Scientist: How does the starting design, a 93-residue minibinder, sit on its target, a transposase zinc-binding domain-containing protein from Hyphomicrobiales?

Target: MNHRIERNPTNGKIIPKRFTLEEIEEASANSYGLCLACGAEREACEPDARKYRCDACHHNTVYGAEEIALMGMMK

Starting design: SLIRRLLRHSNKLMKYIKDSKVVKDLQDVVRMISGGKFDADTLKKMGKHLEKAVKNKEVKKFFKGDKKFGKELKKDIKELKKVIKEVEKDPNQ

Colleague: Every structure and outcome here is a computed prediction, not a laboratory measurement. On binder helix 1, Arg4 and Arg8 form salt bridges to target glutamates, Leu7 rests against Glu66, Ala69 and Leu70, Asn11 meets Ser28, and Met14 meets Glu25. On helix 2, Gln27, Val30 and Arg31 gather around target Leu21, while Ser34 sits against Ala69 and Met74.

Scientist: Suppose Met14Leu were present. Would this be a poorer binder?

Colleague: Yes, a far poorer one is predicted. Methionine lies against target Glu25, whereas the leucine variant has no reliable placement on the target. Both side chains are hydrophobic, and the contacts don't explain the loss.

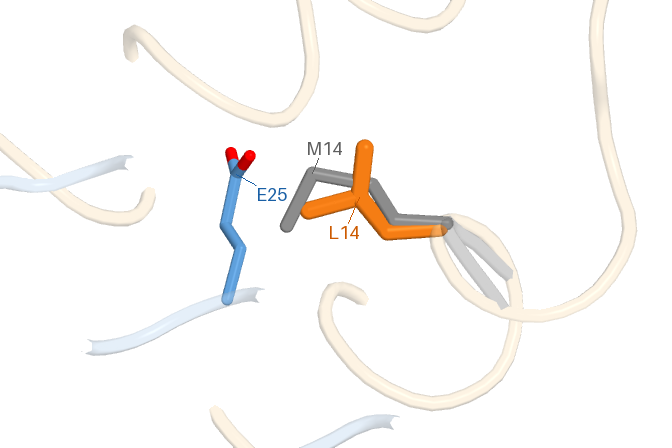
Met14Leu overlaid on the earlier pose beside target Glu25, with the old side chain gray, the new one orange and target residues blue. Only one of the repeated predictions is pictured each time, with dashes for its possible hydrogen bonds; a bond that most other predictions lack is treated as absent in the text.

Scientist: Is binding impaired by Ile33Val, in helix 2?

Colleague: Yes, predicted binding is badly impaired. Ile33 only grazes target Leu70, yet with valine the binder's position becomes uncertain. The missing carbon may help support the binder's own helices.

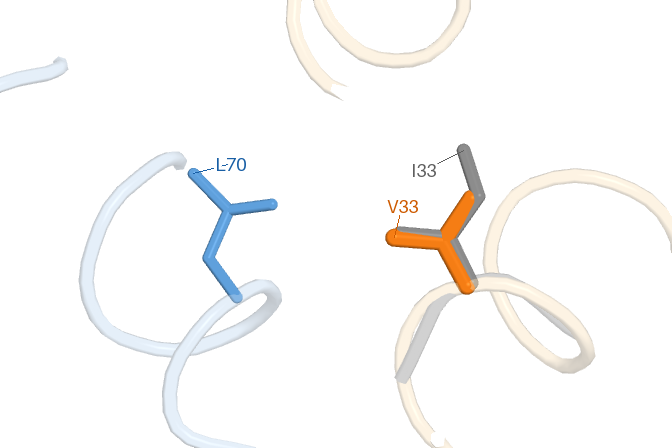
Ile33Val overlaid on the earlier pose, with target Leu70.

Scientist: Does Ser34Ala undermine what the design already does well?

Colleague: Yes, severely, in the prediction. Ser34 hydrogen-bonds to the backbone of target Ala69. Alanine lacks the hydroxyl, and no dependable complex emerges, which suggests that this bond anchors helix 2.

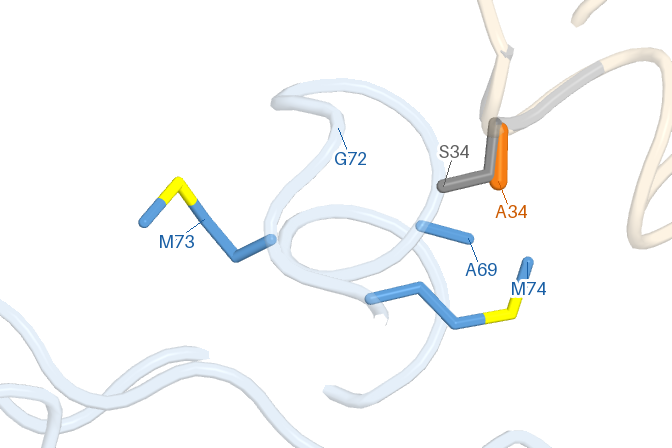
Ser34Ala overlaid on the earlier pose, with target Ala69, Gly72, Met73 and Met74.

Scientist: Suppose the binder carried Leu7Asp. Would it bind less well?

Colleague: Yes, it is expected to bind far less well. Leu7 covers target Ala69, Leu70 and part of Glu66, while the aspartate variant finds no clear seat. A negative charge probably suits neither the hydrophobic patch nor its acidic neighbour.

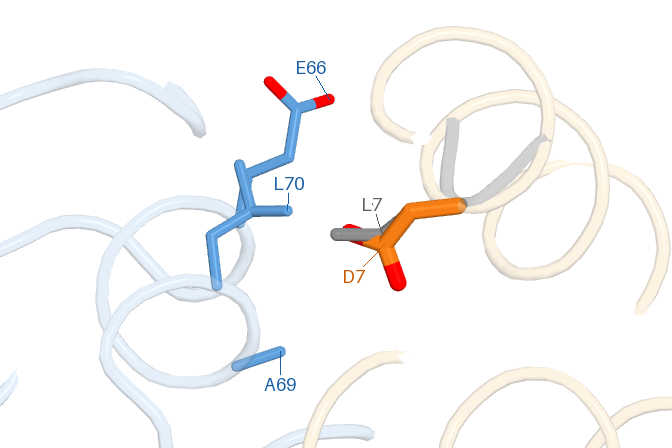
Leu7Asp overlaid on the earlier pose, with target Glu66, Ala69 and Leu70.

Scientist: Is binding impaired by Ser34Val?

Colleague: Yes, modelled binding falls sharply, and the arrangement is uncertain. Valine's side chain cannot replace serine's hydrogen bond to target Ala69, and extra hydrophobic surface apparently doesn't compensate. The starting design remains the best design so far.

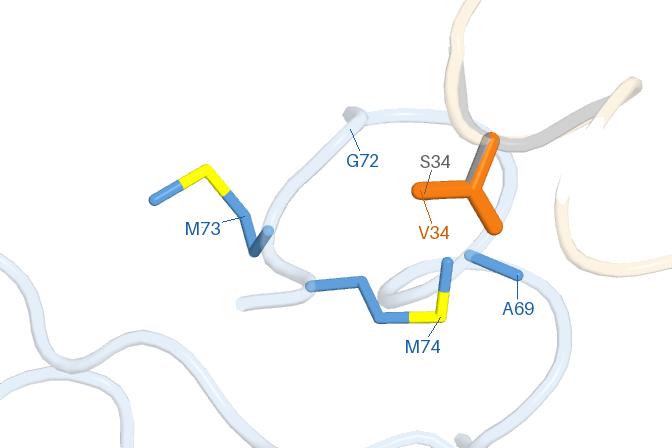
Ser34Val overlaid on the earlier pose, with target Ala69, Gly72, Met73 and Met74.

Scientist: Does Ser20Pro undermine that design?

Colleague: No, it builds on it, with a large predicted gain. Neither serine nor proline makes lasting contact with the target, so contacts don't explain this. Proline restricts the backbone and, this early in helix 2, may help set the helix in place. Ser20Pro is carried forward.

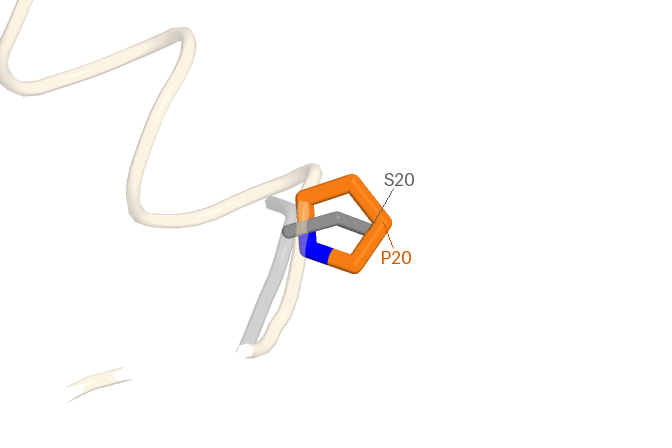
Ser20Pro, with no target residue near enough to be drawn.

Scientist: Suppose Arg4Met were added. Would the Pro20 design become a poorer binder?

Colleague: Yes, a much poorer one, by prediction. Arg4 forms salt bridges with target Glu66 and Glu67 and leans on Leu70. Methionine is long but uncharged, and gives no trustworthy placement, so the charge pairing probably matters.

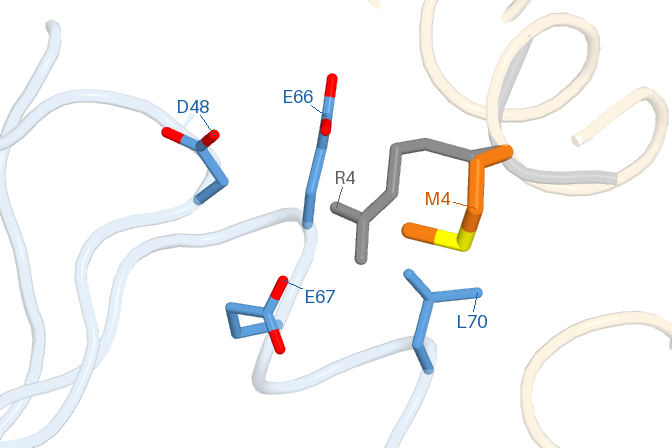
Arg4Met overlaid on the earlier pose, with target Asp48, Glu66, Glu67 and Leu70.

Scientist: Is binding impaired by Ser34Met?

Colleague: Yes, computed binding is greatly impaired. Serine fits against target Ala69 and Met74, but methionine leaves the complex poorly defined. It gives up the hydroxyl and may also crowd the site.

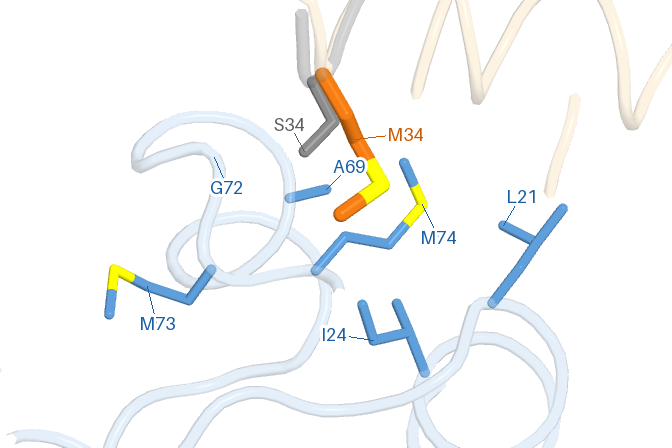
Ser34Met among target Leu21, Ile24, Ala69, Gly72, Met73 and Met74.

Scientist: Does Gln27Arg undermine the best design so far?

Colleague: Yes, the predicted loss is large. Gln27 touches target Leu21 and hydrogen-bonds to Glu25. Arginine could in principle pair with that glutamate, yet no convincing arrangement appears. Glutamine's shorter reach may fit better.

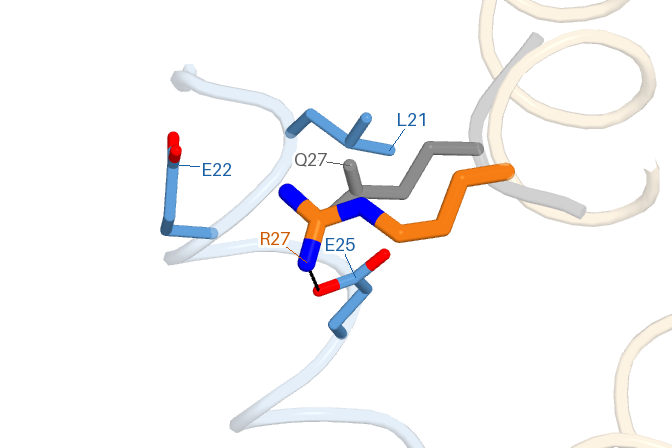
Gln27Arg with target Leu21, Glu22 and Glu25.

Scientist: Suppose Val30Ala were present. Would binding be weaker?

Colleague: Yes, it is predicted to be far weaker. Val30 presses against target Leu21, and with alanine the binder has no settled position. Removing two methyl groups probably leaves a gap in that hydrophobic contact.

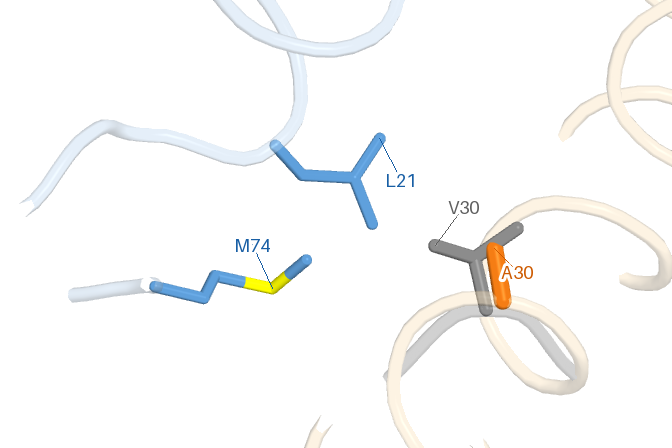
Val30Ala overlaid on the earlier pose, with target Leu21 and Met74.

Scientist: Is binding impaired by Met14Asn?

Colleague: Yes, heavily, as modelled. Asparagine trades methionine's packing against target Glu25 for a hydrogen bond to it. Covering the glutamate's carbon stem may be worth more than a bond that competes with water, and asparagine also tends to destabilize helices.

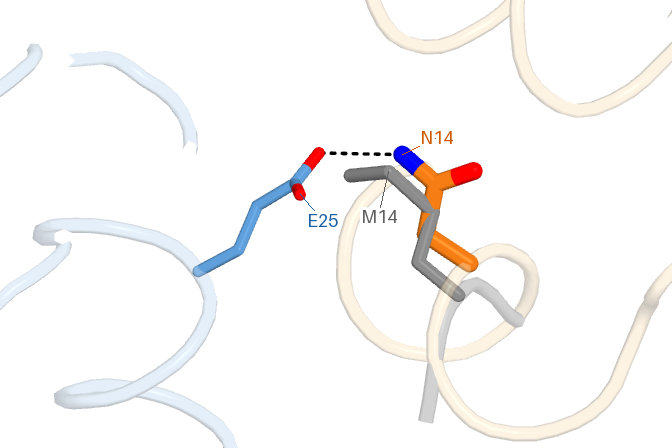
Met14Asn beside target Glu25.

Scientist: Does Ile33Ala undermine what already works?

Colleague: Yes, predicted binding drops steeply. In the Pro20 design, Ile33 just brushes target Ala69 and Leu70, but alanine leaves the docking in doubt. As with valine, lost internal support is a plausible cause. Ser20Pro is still the only mutation kept.

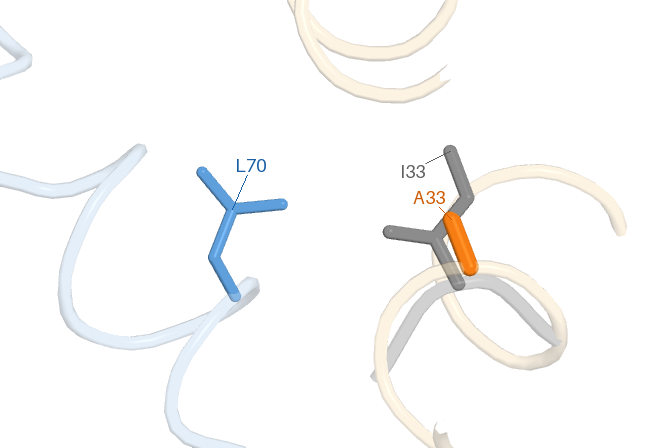
Ile33Ala overlaid on the earlier pose, with target Leu70.

Scientist: Suppose Asn11Leu were added. Would this become a poorer binder?

Colleague: No, a better one is predicted. Both residues lie against target Ser28, so the partner is unchanged. Leucine may pack more snugly there, or steady helix 1. It joins Pro20 in the best design so far.

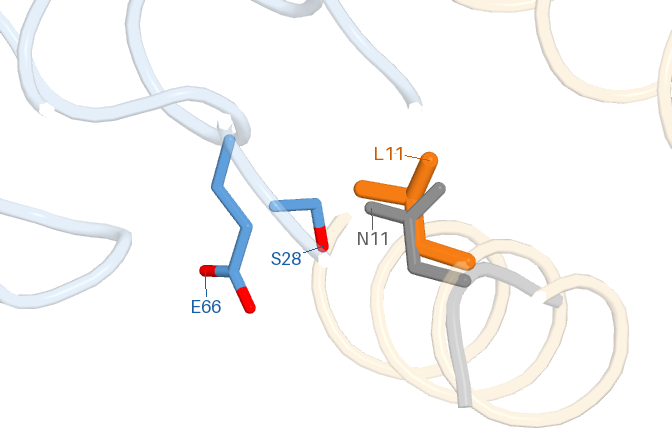
Asn11Leu with target Ser28 and Glu66.

Scientist: Is that design's binding impaired by Ser34Tyr?

Colleague: Yes, the prediction is far worse. Tyrosine still touches target Ala69 and Met74 and also reaches Ile24, but the hydrogen bond to the Ala69 backbone disappears. Its hydroxyl presumably sits too far out to stand in for serine's, so Ser34 stays.

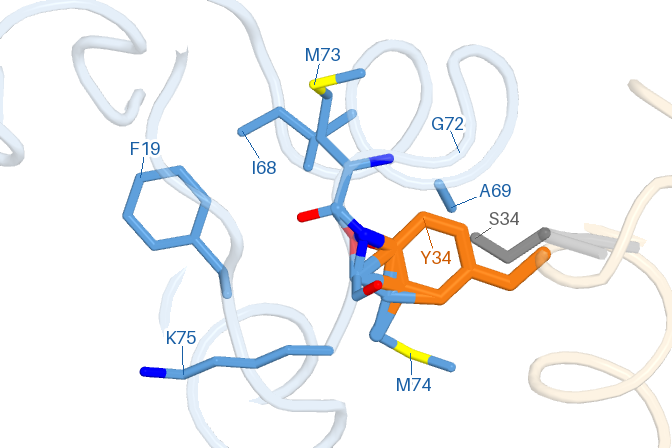
Ser34Tyr among target Phe19, Ile68, Ala69, Gly72, Met73, Met74 and Lys75.

Scientist: Does Met14Leu undermine the design carrying Pro20 and Leu11?

Colleague: No, it builds on it, improving predicted binding, and is kept. Leucine rests against target Glu25, as methionine does. The same mutation fares far worse in the first round, so its surroundings matter. Perhaps Pro20, Leu11 or both steady the binder enough to accommodate it, though these rounds don't separate their roles.

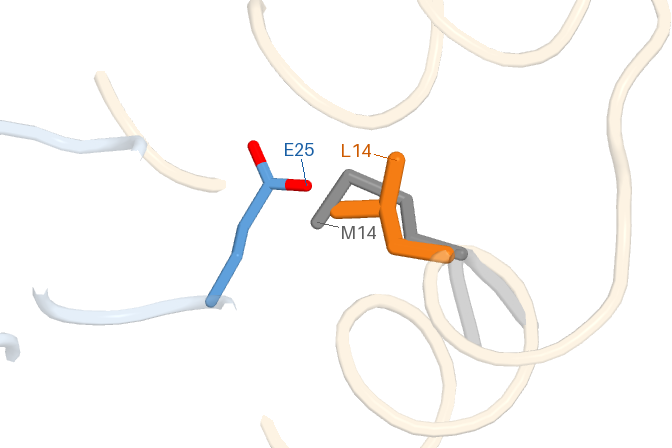
Met14Leu beside target Glu25.

Scientist: Suppose Leu14Phe followed. Would the binder be poorer?

Colleague: Yes, far poorer, according to the prediction. Phenylalanine keeps the contact with target Glu25, but two hydrogen bonds vanish elsewhere: binder Lys15 to the backbone of target Ala29, and binder Gln27 to Glu25. The bulky ring may push those partners apart. Leu14 stays.

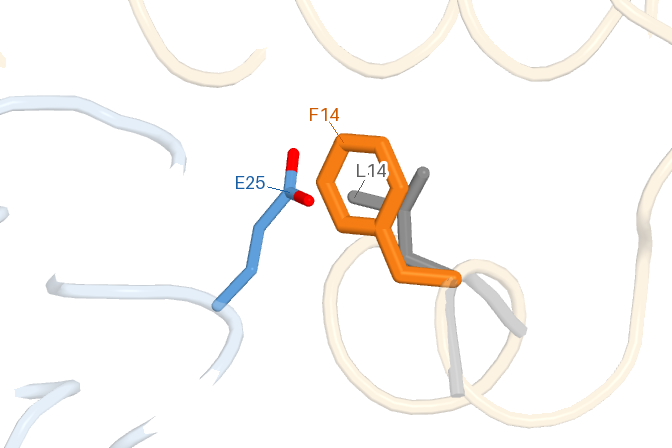
Leu14Phe beside target Glu25.

Scientist: Which design ranks best overall?

Colleague: The one combining Ser20Pro, Asn11Leu and Met14Leu. It is predicted to bind far better than the start, with a confidently modelled interface.

Final design: SLIRRLLRHSLKLLKYIKDPKVVKDLQDVVRMISGGKFDADTLKKMGKHLEKAVKNKEVKKFFKGDKKFGKELKKDIKELKKVIKEVEKDPNQ

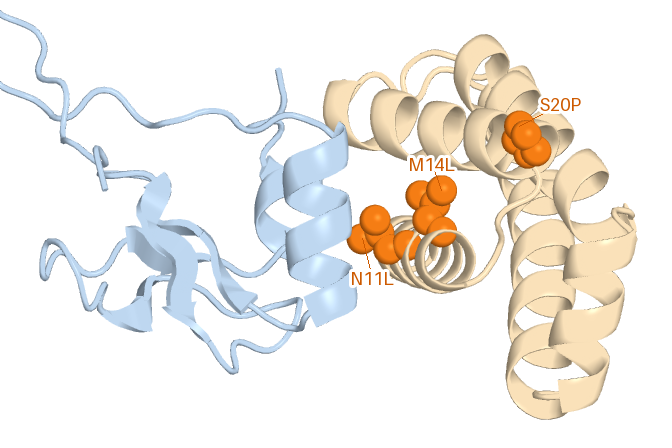
The whole final complex, with the target pale blue, the binder pale orange and the side chains changed by Asn11Leu, Met14Leu and Ser20Pro as orange spheres.

Scientist: What does this target want from a binder?

Colleague: On helix 1, the predictions favor arginine at position 4 for target Glu66 and Glu67, and hydrophobic Leu7 against Ala69 and Leu70. Binder Arg8 lies along Glu66, and Lys15 bonds to the Ala29 backbone. Leucine is preferred at 11, against target Ser28, and at 14, against Glu25, although Leu14 helps only in the design already carrying Pro20 and Leu11.

On helix 2, they favor Gln27 bonding to target Glu25, Val30 and Arg31 covering Leu21, and a small hydroxyl side chain, Ser34, bonding to the Ala69 backbone. Pro20 and Ile33 are favored despite little or no target contact.

They argue against removing the charge at 4, placing an acid at 7, using asparagine or phenylalanine at 14 or arginine at 27, and shrinking 30 or 33. Most consistently, they disfavor trading Ser34's hydrogen bond for a more hydrophobic side chain, even one that touches more of the target.